# Nanobody design against the Fe-S cluster assembly protein HesB

The starting design was a 121-residue nanobody whose CDR3 loop lay along a strand of HesB, from Actinomycetota.

Target sequence: MLTLTDTAADIVKQIADQVPDADASGLRISTTEQGAETGLTLTAAAVPEPGDQVLDEHGARVFLDETAAAILDDKVLDAQVQPDGAVAFDVAQQS

Starting nanobody: QLQLVETGGGLVKPGGSLRLSCVVSGFPISSISMAWVRQAPGKELEWVSSIDGDDGRTYYEDSVKGRFTISTDNAKNTLYLQMSSLKPEDTAVYYCARLRRLDDLFILDHWGQGTQVTVSS

Structure prediction before any mutation:
Amino acid sequence: MLTLTDTAADIVKQIADQVPDADASGLRISTTEQGAETGLTLTAAAVPEPGDQVLDEHGARVFLDETAAAILDDKVLDAQVQPDGAVAFDVAQQS
Amino acid sequence: QLQLVETGGGLVKPGGSLRLSCVVSGFPISSISMAWVRQAPGKELEWVSSIDGDDGRTYYEDSVKGRFTISTDNAKNTLYLQMSSLKPEDTAVYYCARLRRLDDLFILDHWGQGTQVTVSS
């Protein structure tokens, strides 16, 4: 099951707060492909889609499509504020 | 803070053209990779096109190759998608997004609010 660092959880909450008038908002992670590469698409969402895996880590809600849930099952979602002020999400292996 | 604002959507007849714009605030577009994605009603998000900030290399989903052109204007800090030969199946909300590459995976982690494109007779 995907886990979040404390920093990632805080940022997920901040992203969810940008969704107006939504009490159950969270970060949705879905998959797409560009040639041989698999892409993770991170979006603010007001609700999960049917069939999503729903995670709640201390109020940080993450919704995973079926493929993303499988890819991320042994991973950690991290986030860092970069020197230019932008947030960068990272994916690492669980130890 | 990175902010992305899409404009340029609208209603257009099949065979028509539109140019979408994405104004980037917070840091230079030339230092990042960007993508266009779309979501048709009742469908999942679909990657459409991307452009790498460092070398300007472009990528297109097969169904849009030859019809859509992604580009940037670094002076205006703006990403564009020129769409031509539009079809009803291109009807969707189009979003611009920041793209980051990690080994054999890429992440789309910052999004605009989207702009509606409707292709209908």
């Amino acid at each position: 099951m995907l886990t979040l660092t404390d920093t990632a959880a805080d940022i997920v909450k901040q992203i969810a707060d940008q969704v107006p008038d939504a009490d159950a908002s969270g970060l949705r992670i879905s998959t797409t492909e560009q040639g041989a590469e698999t892409g993770l698409t991170l979006t603010a969402a007001a609700v999960p889609e049917p069939g999503d895996q729903v995670l709640d880590e201390h109020g940080a809600r993450v919704f995973l499509d079926e493929t993303a849930a499988a890819i991320l099952d042994d991973k950690v979602l991290d986030a860092q504020v970069q020197p230019d002020g932008a947030v960068a999400f990272d994916v690492a292996q669980q130890s | 803070q990175l902010q992305l604002v899409e404009t340029g959507g609208g209603l257009v007849k099949p065979g028509g053209s539109l140019r979408l714009s994405c104004v980037v605030s917070g840091f230079p577009i030339s230092s990042i990779s960007m993508a266009w994605v779309r979501q048709a009603p009742g469908k999942e998000l679909e990657w459409v096109s991307s452009i790498d900030g460092d070398d300007g290399r472009t990528y297109y989903e097969d169904s849009v190759k030859g019809r859509f052109t992604i580009s940037t204007d670094n002076a205006k800090n703006t990403l564009y998608l020129q769409m031509s030969s539009l079809k009803p199946e291109d009807t969707a909300v189009y979003y611009c997004a920041r793209l980051r590459r990690l080994d054999d995976l890429f992440i789309l982690d910052h999004w605009g609010q989207g702009t509606q494109v409707t292709v209908s007779s």

Numbering is sequential along each chain and follows no antibody scheme. Binder Phe106 and Leu108 paired their backbones with target Thr38, Leu40 and Leu42. Binder Arg98 and Arg100 hydrogen-bonded to the backbone of another target strand, at Val87 and Phe89, while framework Trp111 rested against target Thr41 to Thr43. All structures and outcomes here were predicted by computation, not measured.

## 1. Positions 98, 101 and 105

With glycine in place of Arg98, serine in place of Arg101 and isoleucine in place of Leu105, the nanobody ranked lower than the start, which remained the reference (the best design so far). The arginines had supplied a hydrogen bond to target Val87 and a salt bridge to target Glu37, and the leucine had touched target Thr38. No reliable pose emerged to show which change mattered.

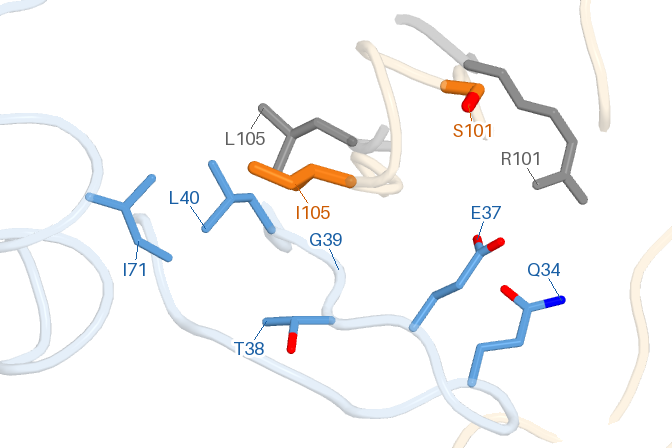
Ile105 and Ser101 near target Glu37 and Thr38, with old side chains gray, new ones orange and target residues blue. Each close-up shows one of several predicted models, with close polar atoms joined by dashes; the description keeps to bonds found in a majority of the models.

## 2. Positions 27, 98 and 106

Isoleucine in place of both Phe27 and Arg98, with histidine in place of Phe106, reduced predicted binding. Binder Phe27 had leaned on target Asp84, and Phe106 had covered target Thr32, Gln34 and Glu37 to Gly39. Losing these phenyl rings or the arginine's hydrogen bond may have hurt, but the variant's placement was uncertain.

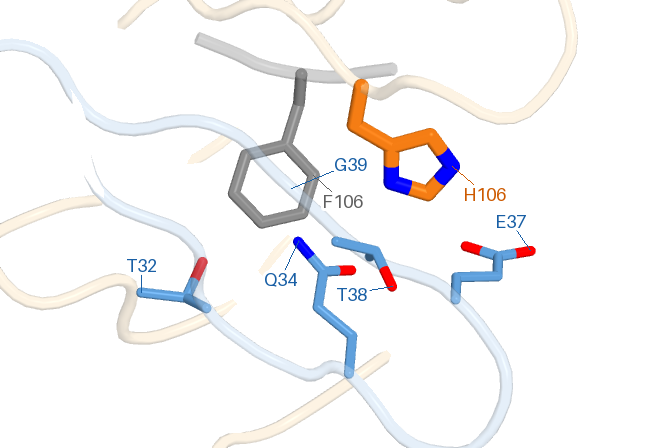
Histidine in place of Phe106, with target Thr32, Gln34 and Glu37 to Gly39.

## 3. Position 32

Leucine in place of Ile32 ranked higher and became the reference. Neither side chain at this CDR1 position touched the target steadily, and binder Phe27 lost its packing against target Asp84. The contacts do not explain the gain.

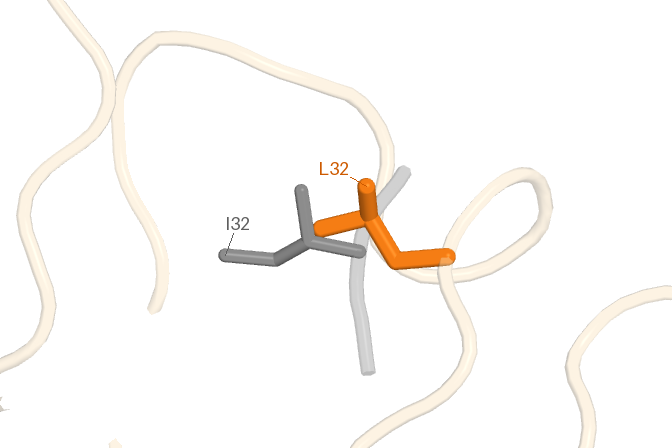
Leucine in place of Ile32, with no target residue near enough to draw.

## 4. Positions 50, 109 and 110

Asparagine in place of Ser50, glutamate in place of Asp109 and arginine in place of His110 improved predicted binding, and all were kept. The histidine had only grazed target Ala86, whereas Arg110 paired backbones with target Leu42 and both packed against and hydrogen-bonded to target Thr43. Binder Asn50 made no steady contact, and Glu109 touched target Leu42 and Phe89 more lightly than aspartate had. Elsewhere, binder Phe27 and Leu45 gained packing and Trp111 lost some. The gain cannot be assigned to any one change.

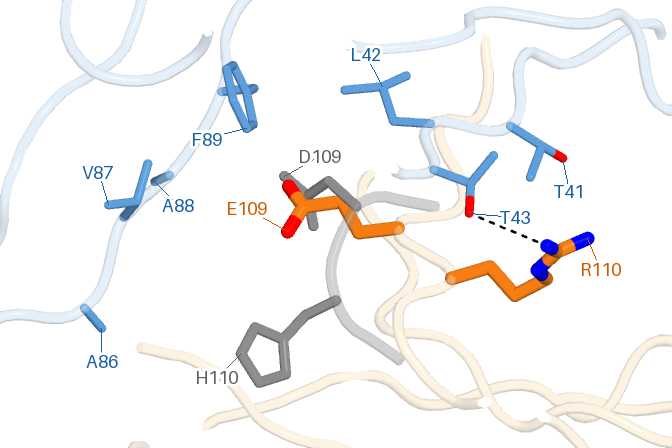
Glu109 and Arg110 replacing aspartate and histidine, near target Leu42, Thr43 and Phe89.

## 5. Position 99

Lysine in place of Leu99 was favored by the calculation and carried forward. Leucine had made no steady contact, while lysine hydrogen-bonded to target Gln34. Its long, amine-tipped side chain probably suited that polar amide.

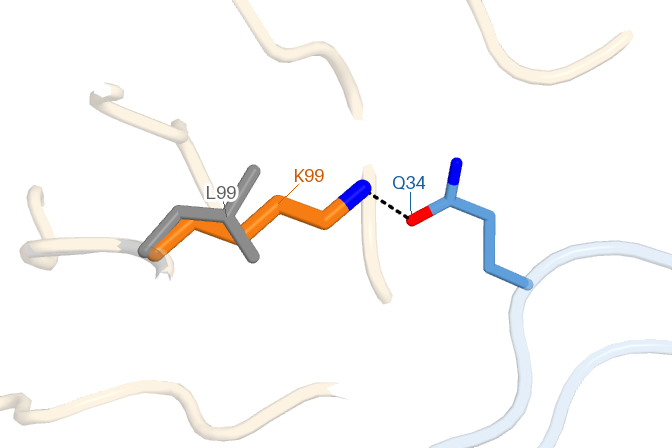
Lysine in place of Leu99, beside target Gln34.

## 6. Positions 26 and 102

Aspartate in place of Gly26 and tyrosine in place of Leu102 left predicted binding about unchanged, so the reference stood. Aspartate, like glycine, only brushed target Asp84 and Ala86. Tyrosine touched target Val91 less than leucine had, while binder Glu109 gained a hydrogen bond to the target Phe89 backbone.

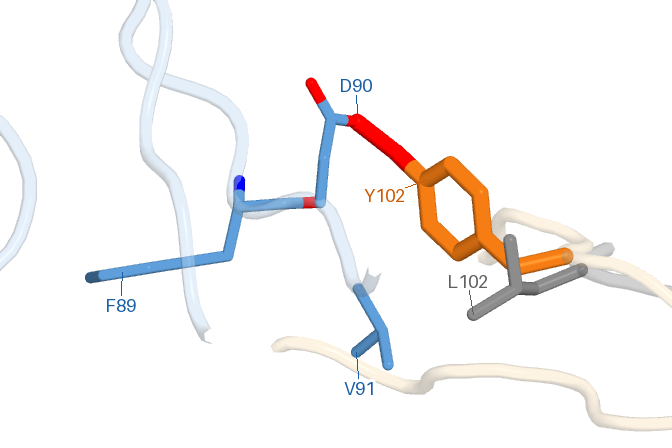
Tyrosine in place of Leu102, near target Phe89 to Val91.

## 7. Positions 106 and 107

With glutamine in place of Phe106 and arginine in place of Ile107, predicted binding was far weaker. The phenylalanine had covered the target patch around Gly39, and the isoleucine had nestled against target Leu40 and Leu42. Polar replacements plausibly suited this packing poorly, though the complex could not be modelled with confidence.

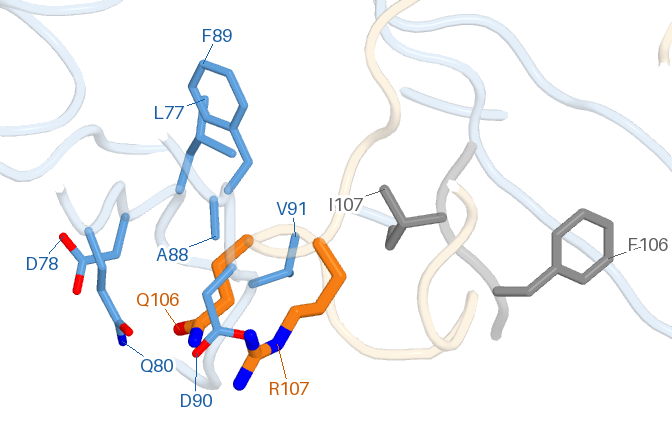
The Gln106 and Arg107 variant laid onto the earlier design's pose, with target Leu77, Asp78, Gln80 and Ala88 to Val91.

## 8. Position 106

Leucine in place of Phe106 ranked lower. It still reached target Gln34, Glu37 and Gly39, but lost both packing and backbone pairing with target Thr38. Binder Leu105 also left that threonine, and Lys99 lost its bond to target Gln34. The broad, flat ring seems to have seated the loop better than a branched chain could.

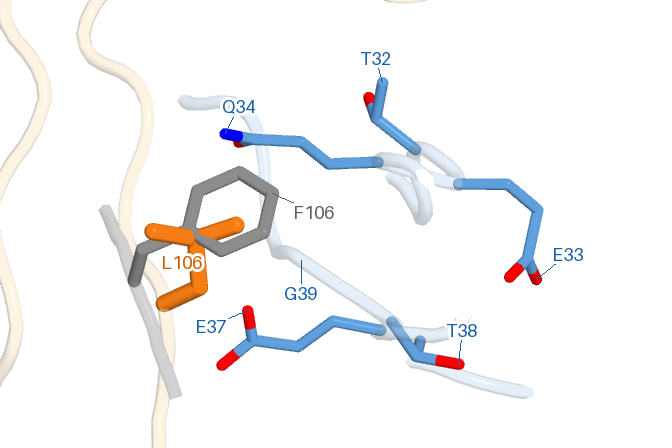
Leucine in place of Phe106, with target Gln34 and Glu37 to Gly39.

## 9. Position 101

Tyrosine in place of Arg101 ranked about level with the reference and was not kept. The salt bridge to target Glu37 vanished with no steady contact replacing it, suggesting that this charge pair contributed little.

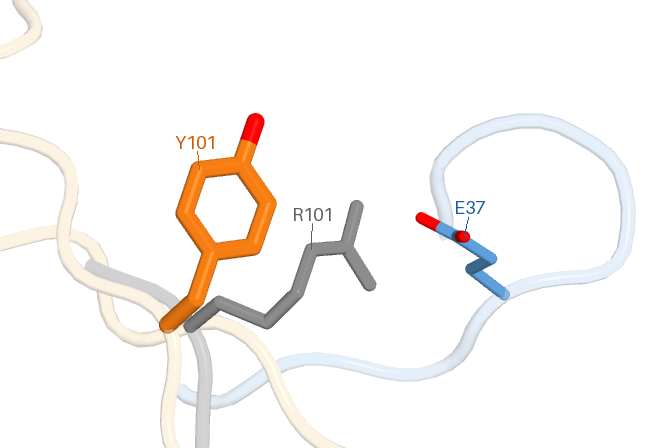
Tyrosine in place of Arg101, near target Glu37.

## 10. Position 110

Glycine in place of Arg110 greatly reduced predicted binding. Backbone pairing with target Leu42 survived, but the position lost all contact with target Thr43, and binder Leu108 and Trp111 lost some packing. Gains elsewhere, including a salt bridge from binder Glu44 to target Arg28, did not compensate. Arginine probably both gripped the threonine and held the loop steadier than flexible glycine.

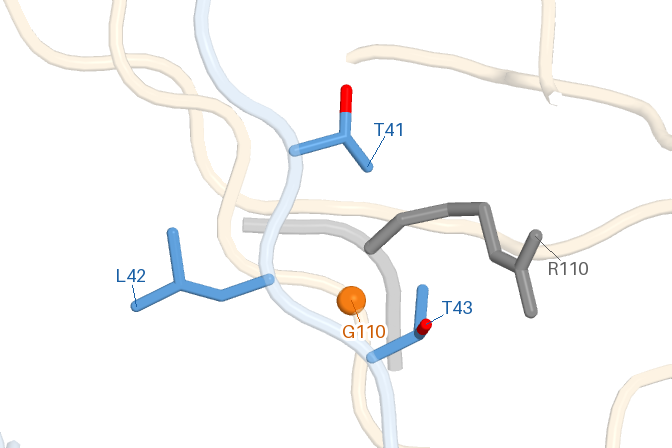
Glycine in place of Arg110, alongside target Thr41 to Thr43.

## 11. Position 108

Arginine in place of Leu108 was strongly disfavored by the calculation. Leucine had fitted against target Thr32 and Thr41 while pairing backbones with target Leu40 and Leu42. No dependable pose was found, perhaps because a long, charged side chain disrupted this central pairing.

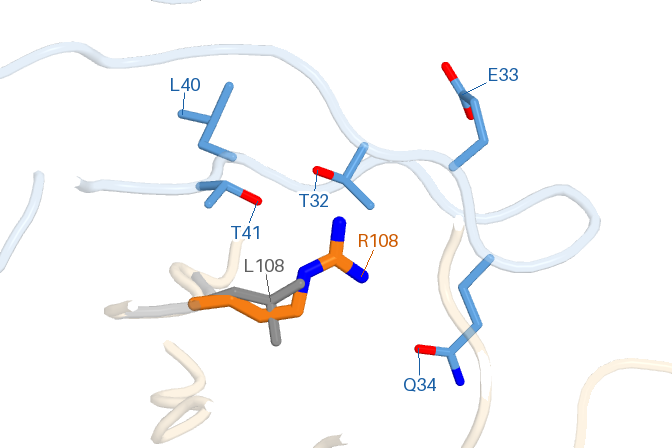
The Arg108 variant laid onto the earlier design's pose, with target Thr32, Leu40 and Thr41.

## 12. Positions 100, 106 and 110

Asparagine in place of Arg100, histidine in place of Phe106 and tryptophan in place of Arg110 ranked far lower. The old residues had engaged the target at Phe89, around Gly39 and at Thr43, respectively. With all three altered and the resulting pose uncertain, their effects could not be separated.

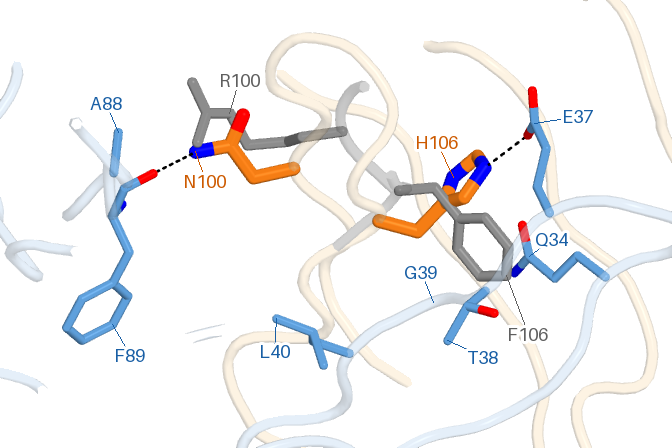
His106 and Asn100 replacing phenylalanine and arginine, with target Gln34, Gly39 and Phe89.

## 13. Positions 103 and 107

Carrying glutamate in place of Asp103 and leucine in place of Ile107, this variant was predicted to bind more tightly and became the reference. Neither acidic residue made steady contact. Isoleucine had touched target Leu40 and Leu42, whereas leucine spanned target Leu40 and Phe89, and binder Leu105 shifted from target Thr38 to Leu40. Better hydrophobic packing is a plausible cause, although neither change was tested alone.

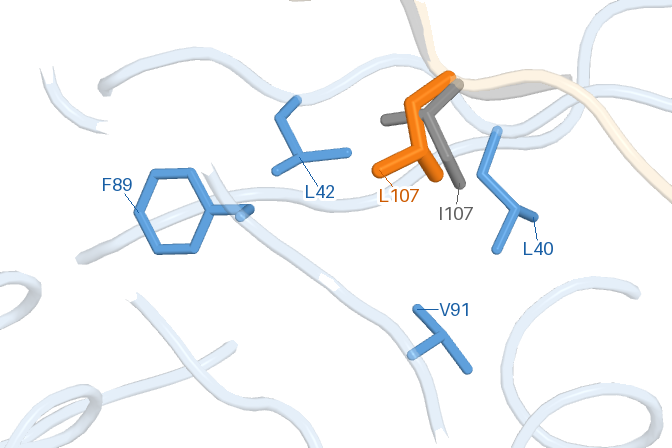
Leucine in place of Ile107, among target Leu40, Leu42, Phe89 and Val91.

## 14. Positions 99, 101 and 108

Leucine in place of Lys99, histidine in place of Arg101 and glycine in place of Leu108 made predicted binding much weaker. The replaced side chains had provided a hydrogen bond to target Gln34, the salt bridge to target Glu37 and packing against target Thr32 and Thr41. Earlier variants suggested that the salt bridge mattered least, but there was no trustworthy pose to confirm it.

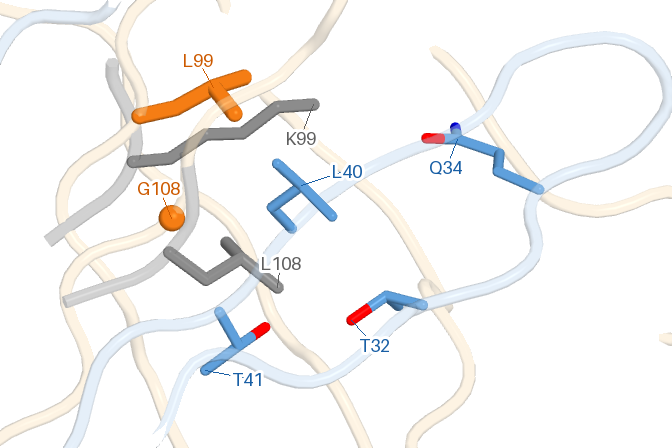
Gly108 and Leu99 replacing leucine and lysine, near target Thr32, Gln34 and Thr41.

## 15. Positions 26, 101 and 109

Serine in place of Gly26, asparagine in place of Arg101 and isoleucine in place of Glu109 were heavily disfavored by the calculation. Serine only skimmed the target, asparagine gave up the bridge to target Glu37, and binder Trp111 lost contact with target Leu42. Yet isoleucine packed against target Phe89, which glutamate had merely brushed, and binder Arg98 and Arg100 gained polar contacts. The contacts do not account for so large a drop.

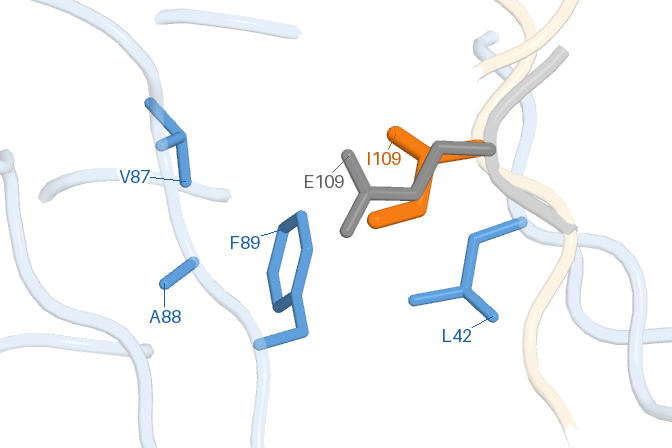
Isoleucine in place of Glu109, with target Leu42 and Val87 to Phe89.

## 16. Positions 102 and 106

With phenylalanine in place of Leu102 and tyrosine in place of Phe106, the nanobody was predicted to bind far more weakly. Phe102 reached target Ala92 as well as Val91. Tyr106 kept the backbone pairing but stopped packing against target Thr38 and Gly39. Binder Asn50 lost the bond it had by then formed with target Gln34, and Leu107 left target Phe89, although binder Arg98 and Leu105 gained packing. The added hydroxyl may have fitted poorly, but either change could have been responsible.

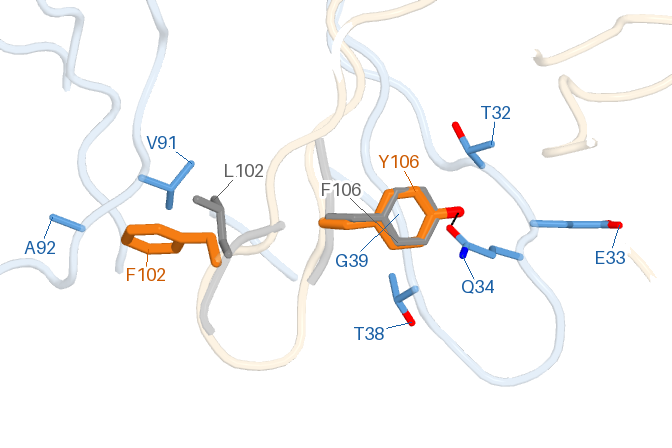
Tyr106 and Phe102 replacing phenylalanine and leucine, with target Gln34, Gly39, Val91 and Ala92.

## The final design and what the target favors

Variant 13 was the best design and ranked far higher than the start. It carried Leu32, Asn50, Lys99, Glu103, Leu107, Glu109 and Arg110, and its interface was predicted with confidence.

Final nanobody: QLQLVETGGGLVKPGGSLRLSCVVSGFPISSLSMAWVRQAPGKELEWVSNIDGDDGRTYYEDSVKGRFTISTDNAKNTLYLQMSSLKPEDTAVYYCARKRRLEDLFLLERWGQGTQVTVSS

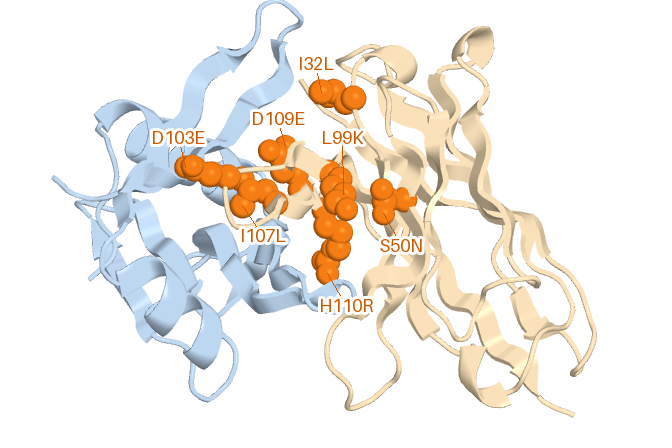
The final complex, with the target pale blue, the binder pale orange and side chains that differ from the start as orange spheres.

The predictions favored a CDR3 that paired its backbone with target Thr38, Leu40 and Leu42 and backed this with well-fitted side chains. On the binder, that meant phenylalanine at 106 over target Gly39, leucine at 107 against target Leu40 and Phe89, leucine at 108 against target Thr32 and Thr41, and arginine at 110 on target Thr43. Binder Lys99 added a favored hydrogen bond to target Gln34. Framework Trp111 packed broadly and binder Arg98 and Arg100 held the other target strand, though none of these was tested alone.

The calculation disfavored leucine at binder position 106, arginine at 108 and glycine at 110, along with every combination that replaced Phe106 or Leu108. It was nearly indifferent to exchanging Arg101 for tyrosine, so preserving the packed, backbone-paired segment appeared to matter more than keeping that salt bridge.